The target was an ATP synthase F1 complex delta/epsilon subunit N-terminal domain-containing protein from the Parcubacteria group, possibly a single domain of it: MNTEKTTVTTTGRVIVGRVPDLKVVVRDREGVLYEGVAQSVTSYNTTGEFDILPLHANFISIITGKIIIRSEGISARTIQLQTGILKVSENTVEVYLGILR

The starting binder was a 119-residue nanobody, numbered sequentially along its chain: QVKLQESGGGLVQPGESLTLSCAVSVRISDFRSVGWYRQAPGKQREMVASINSGGGTNYLDSVKGRFTVSRDNTKNTVKLQMNSLKPEDTAIYYCNAFRFEGDDPVHYWGQGTQVTVSS

The site spanned several target strands and loops, mixing charged residues with nonpolar patches. Initially, the binder's Arg32 in CDR1 formed salt bridges with target Glu49 and Asp51. In CDR3, Phe98 and His107 lay against target Leu53, Phe100 against target Ser40 and Arg70, and Pro105 against target Gln39. Framework residues also touched the target.

All structures and binding effects here were computed, not measured. Each round altered the template, the best design so far, which changed only when a variant outperformed it.

## Round 1: G56N

Let's talk about G56N. It was predicted to help binding. The binder's Gly56 in CDR2 had no steady target contact, whereas asparagine hydrogen-bonded to target Thr47. The amide plausibly supplied a polar anchor, although the pose also shifted, bringing binder Asp104 near the like-charged target Glu72. G56N entered the template.

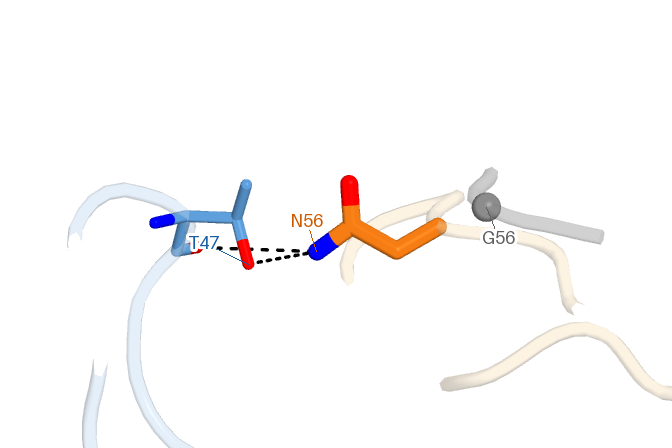
G56N beside target Thr47, with the old side chain gray, the new one orange and target residues blue. The close-ups each come from a single predicted structure, whose polar contacts are dashed; the discussion ignores those that don't recur across predictions.

## Round 2: P105A

With P105A included, the binder was predicted to fall far below the template. Pro105 in CDR3 had nestled against target Gln39, Ser40, Arg70 and Ser71, and the alanine variant had no reliable pose. Proline both offers a nonpolar ring and restrains the backbone, so either loss may have mattered.

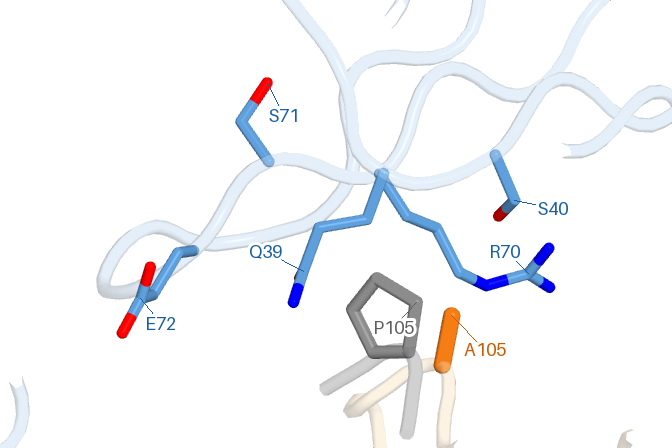
P105A with target Gln39, Ser40, Arg70, Ser71 and Glu72.

## Round 3: N58T+F100E+D104T

In the event of N58T+F100E+D104T, predicted affinity dropped sharply. Binder Asn58 in CDR2 had touched target His56, and Phe100 had covered target Ser40 and Arg70. Binder Asp104, despite its charge, had rested on target Glu72 and hydrogen-bonded to the Gly73 backbone. The variant could not be placed confidently, and no single substitution could be blamed.

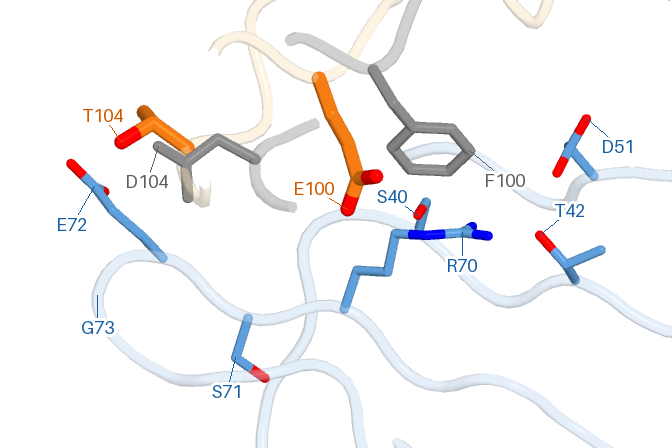
F100E+D104T with target Ser40, Arg70, Glu72 and Gly73.

## Round 4: F98D+V106Q

The predicted consequence of F98D+V106Q was greatly weakened binding, with no dependable pose. In CDR3, Phe98 had lain against target Asp51 and Leu53, and Val106 against target Lys5. Both nonpolar side chains became polar, and aspartate near target Asp51 may have added repulsion.

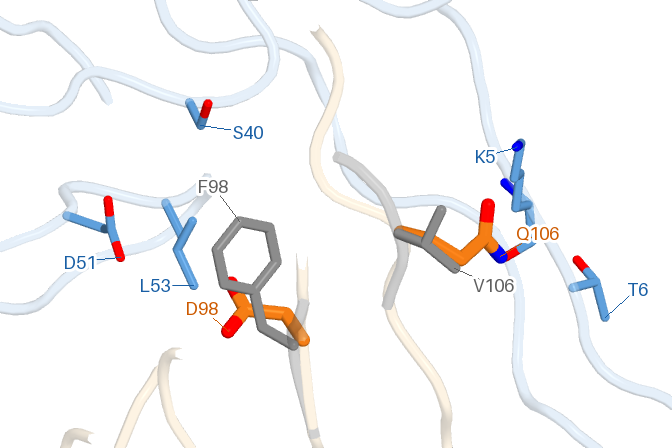
F98D+V106Q laid onto the template's pose, with target Lys5, Asp51 and Leu53.

## Round 5: S33N+P105A

Next came S33N+P105A, which hurt predicted binding. Binder Ser33 in CDR1 had grazed target Leu53, and asparagine grazed target Asp51 instead. In a shifted pose, Ala105 kept only target Gln39 among proline's partners, and binder Asp104 lost its contacts. The decline was milder than with P105A alone, for reasons the contacts left unclear.

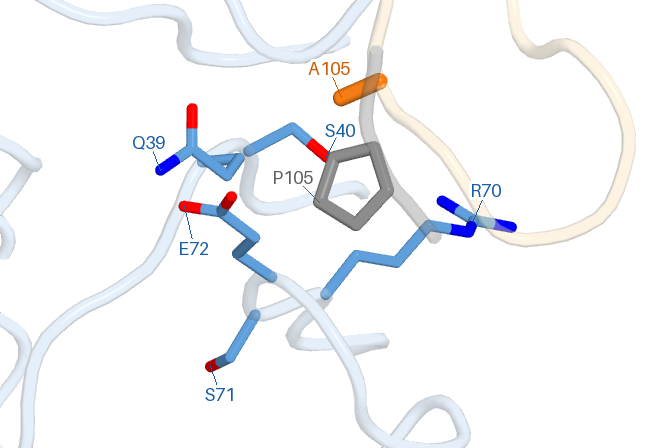
P105A near target Gln39, Ser40, Arg70 and Ser71.

## Round 6: N58F+F100W+H107W

With N58F+F100W+H107W included, the design was expected to outbind the template. Binder Phe58 kept asparagine's contact with target His56 and added target Phe50 and Phe59, forming an aromatic cluster. Trp100 extended beyond target Ser40 and Arg70 to Gln39, Ser71 and Glu72, and hydrogen-bonded to Ser40. Trp107 exchanged histidine's contact with target Leu53 for Val19, Gln39 and Pro54.

The larger rings probably buried more surface, outweighing backbone hydrogen bonds that binder Met47 and Asp104 lost as the pose moved. Their individual shares were unresolved, and all three were carried forward.

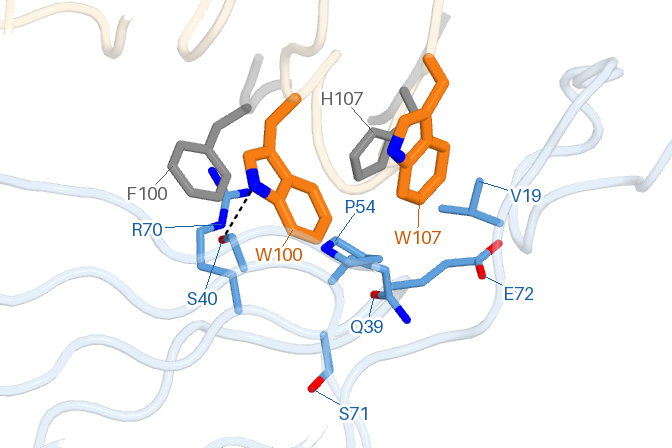
F100W+H107W with target Val19, Gln39, Ser40, Pro54 and Arg70.

## Round 7: W100E

With W100E, computed affinity fell steeply. Glutamate formed a salt bridge with target Arg70 but gave up tryptophan's other partners, including the hydrogen bond to target Ser40. The pose shifted, placing binder Arg32 near that same target arginine. Complementary charge apparently could not replace broad packing.

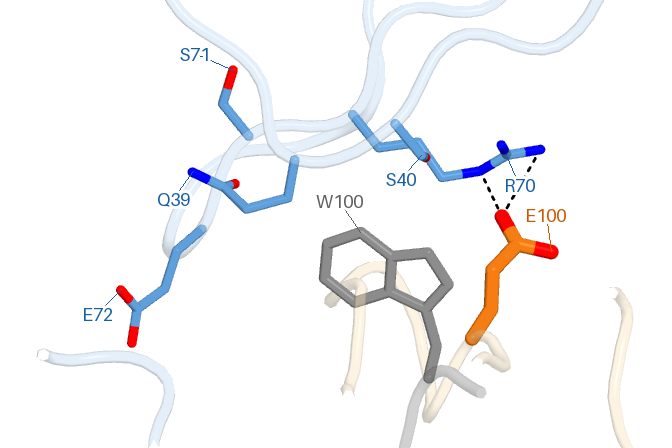
W100E with target Gln39, Ser40, Arg70, Ser71 and Glu72.

## Round 8: R32A+F58Y

The predicted consequence of R32A+F58Y was much weaker binding, and no trustworthy pose emerged. Alanine could not make the salt bridges from binder Arg32 to target Glu49 and Asp51. Tyrosine added a hydroxyl to the ring that had sat among target Phe50, His56 and Phe59. Losing the charge was a plausible cause, but crowding could also have contributed.

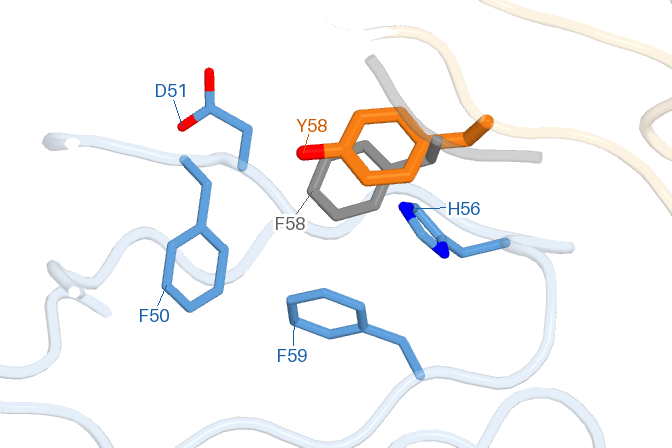
F58Y with target Phe50, Asp51, His56 and Phe59.

## Round 9: S53T+W100H+D104P

Consider S53T+W100H+D104P, which was predicted to hurt binding badly. In a shifted pose, binder Thr53 in CDR2 lost serine's faint contact with target Glu49. His100 hydrogen-bonded to target Ser40 and Arg70 but packed only against Arg70. Pro104 removed the like charge near target Glu72 and made no steady contact. Any electrostatic relief was seemingly outweighed, perhaps by the smaller ring or an altered loop.

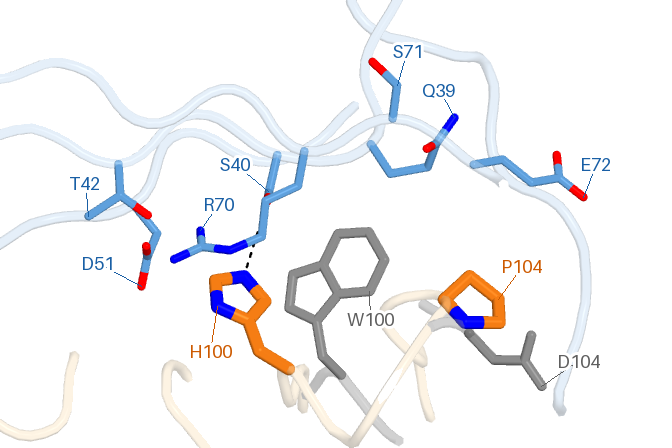
W100H+D104P with target Gln39, Ser40, Arg70 and Glu72.

## Round 10: W107D

As long as W107D was included, the binder was predicted to trail the template by a wide margin, and its pose was uncertain. Trp107 in CDR3 had covered target Val19, Gln39 and Pro54. A short, charged side chain was probably a poor match for this largely nonpolar patch.

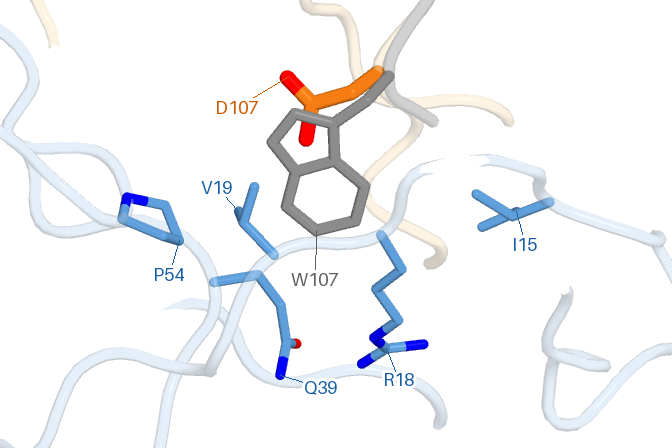
W107D laid onto the template's pose, with target Val19, Gln39 and Pro54.

## Round 11: G102H

In the event of G102H, predicted affinity decreased. This CDR3 position kept its backbone hydrogen bond to target Arg70, and framework Tyr37 and Met47 even gained hydrogen bonds to the target backbone. The contacts did not explain the loss; the loop may have needed glycine's conformational freedom.

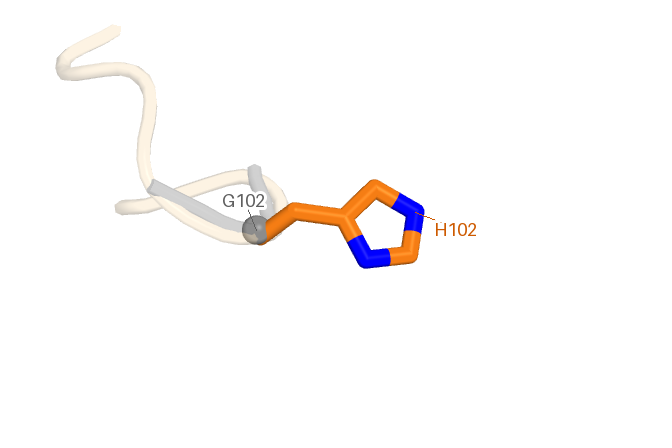
G102H, with no target residue close enough to be drawn.

## Round 12: F58L+D103G

The consequence of F58L+D103G was weaker predicted binding. Binder Leu58 still reached target Phe50 and Phe59 but not His56, while Gly103 in CDR3 retained aspartate's backbone hydrogen bond with target Gly73. The pose moved, and Trp100 stopped packing against target Ser40 despite some new framework contacts. Leucine may have filled the aromatic cluster less well, though its effect was not isolated.

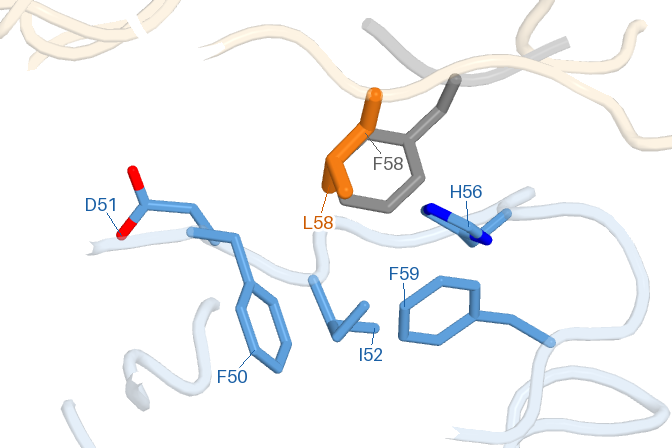
F58L with target Phe50, His56 and Phe59.

## Round 13: S53G+Y59P

Let's turn to S53G+Y59P. It left predicted binding about the same. In CDR2, Gly53 lost serine's marginal contact with target Glu49, and Pro59 brushed target Ala57 as tyrosine had. Neither side chain appeared to contribute much in this template, which was retained.

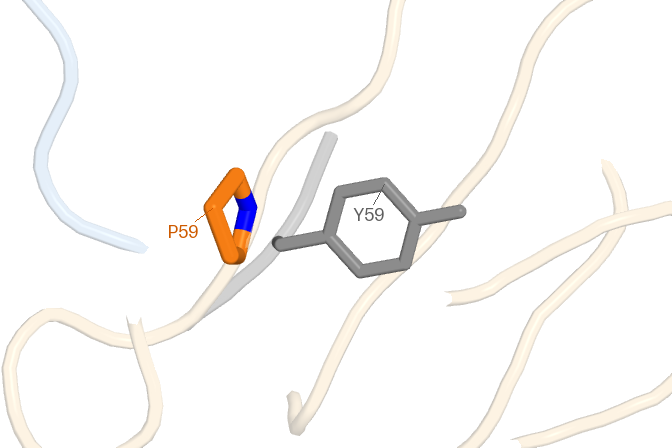
Y59P, with no target residue near enough to be drawn.

## Round 14: N52G+R99T

With N52G+R99T included, the binder was predicted to surpass the template. Binder Asn52 in CDR2 had touched target Asp51 and hydrogen-bonded to its backbone, and glycine did neither. Position 99 in CDR3 had no steady contact before or after.

The gains appeared nearby. Binder Gly54 formed a backbone hydrogen bond with target Glu49, while binder Asn56 bonded to the target Gly48 backbone and leaned on Phe50. Glycine may have let CDR2 settle closer, though R99T could also have contributed. Both substitutions joined the template.

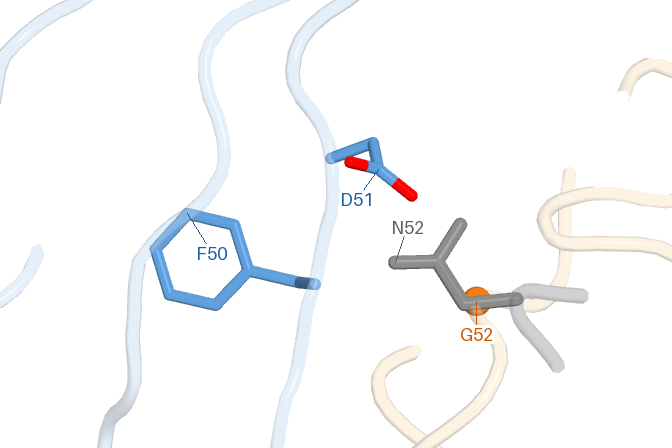
N52G with target Phe50 and Asp51.

## Round 15: G54R+W100F+E101S

With G54R+W100F+E101S, affinity was expected to decrease. Binder Arg54 replaced glycine's backbone pairing with hydrogen bonds to target Thr47 and the Glu49 backbone, and touched target Gly48. Phe100 covered target Ser40, Asp51 and Arg70 but lacked tryptophan's hydrogen bond and its reach to Gln39, Ser71 and Glu72. Binder position 101 stayed out of steady contact. The shifted pose also cost binder Ser53 a hydrogen bond to target Glu49, so the new contacts apparently failed to repay the losses.

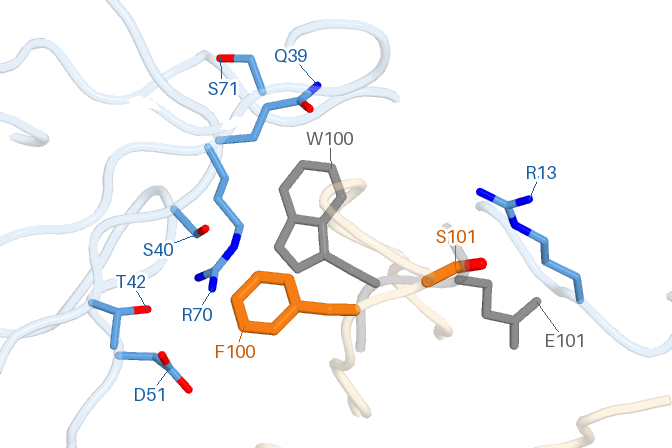
W100F+E101S with target Gln39, Ser40, Asp51 and Arg70.

## Round 16: G54P+D103A+P105Y

The predicted consequence of G54P+D103A+P105Y was severely weakened binding. Binder Pro54, lacking a backbone NH, only skimmed target Glu49, where glycine had hydrogen-bonded. Ala103 lost aspartate's salt bridge to target Arg70 and its backbone bond with Gly73. Tyr105 touched target Gln39 instead of proline's partner, Glu72. Binder Ser53 and Asn56 also lost hydrogen bonds as the pose moved, suggesting that both loops were disturbed.

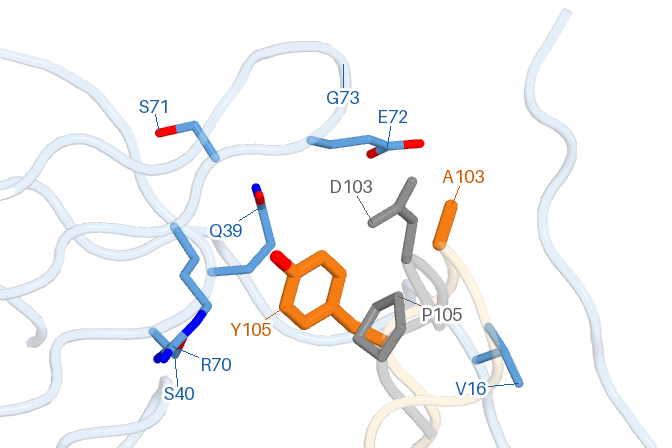
D103A+P105Y with target Gln39, Arg70, Glu72 and Gly73.

## Round 17: R32G+G54L

Now take R32G+G54L. It greatly harmed predicted binding and left no credible pose. Glycine removed binder Arg32's salt bridges to target Glu49 and Asp51, while leucine added bulk where binder Gly54 had paired with the Glu49 backbone. Either could have loosened the hold on this acidic strand.

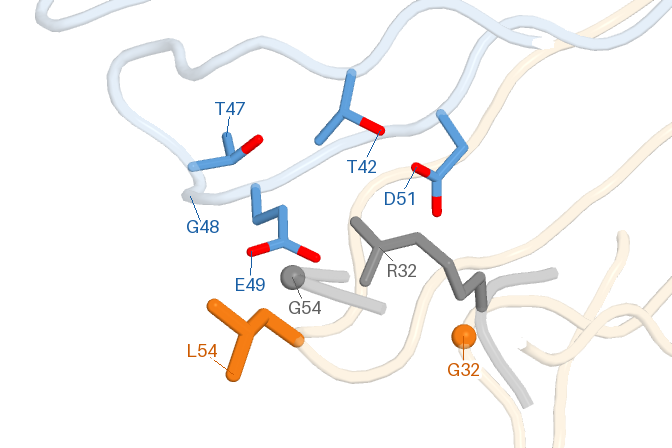
R32G+G54L with target Thr47, Gly48, Glu49 and Asp51.

## Round 18: F58N+P105A

As long as F58N+P105A was included, the binder was expected to perform far worse than the template. Binder Asn58 kept target His56 and Phe59 but lost Phe50. Ala105 left target Glu72 to touch Val16 and pair with its backbone. In this shifted pose, binder Ser53, Gly54 and Asn56 all lost hydrogen bonds. The result echoed the earlier P105A variants, although the lost aromatic ring may have shared the blame.

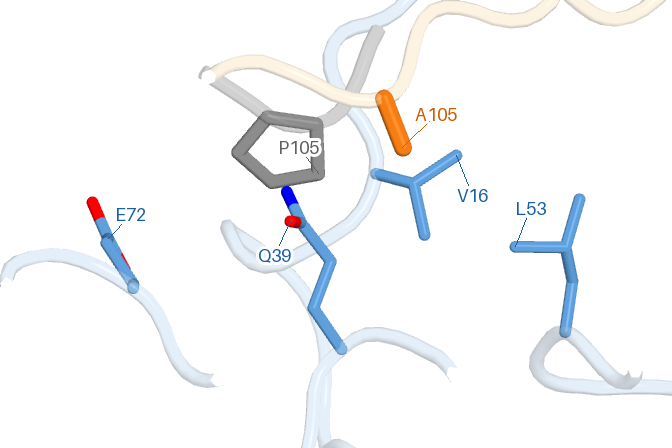
P105A with target Val16, Gln39, Leu53 and Glu72.

## The resulting design

The overall best came from round 14 and carried N52G+G56N+N58F+R99T+F100W+H107W: QVKLQESGGGLVQPGESLTLSCAVSVRISDFRSVGWYRQAPGKQREMVASIGSGGNTFYLDSVKGRFTVSRDNTKNTVKLQMNSLKPEDTAIYYCNAFTWEGDDPVWYWGQGTQVTVSS

It had a confidently modelled interface and was predicted to bind far better than the starting nanobody.

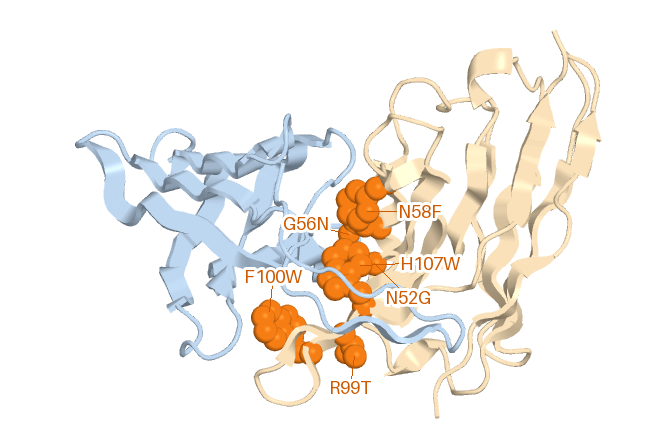
The whole final complex, with the target pale blue, the binder pale orange and side chains that differ from the start as orange spheres.

## What this target wanted

The predictions favored broad aromatic side chains on the binder: Trp100 over the target surface around Ser40 and Arg70, Phe58 among target Phe50, His56 and Phe59, and Trp107 and Phe98 on the nonpolar patch around target Leu53 and Pro54. Single substitutions supported Trp100 and Trp107 directly, while the evidence for the phenylalanines came from combinations.

Polar contacts complemented that packing. The favored design paired binder Arg32 with target Glu49 and Asp51, binder Asp103 with target Arg70, and binder Asn56 with the target stretch from Asn45 to Phe50. Loop shape also seemed important, with the predictions preferring glycine at binder positions 54 and 102, probably also at 52, and proline at 105.

The changes to avoid, by these predictions, were acids in place of the CDR3 aromatics, smaller side chains at binder positions 58 and 100, removal of Arg32 or Pro105, and bulk at Gly54 or Gly102. A new salt bridge or hydrogen bond did not make up for losing a well-packed ring.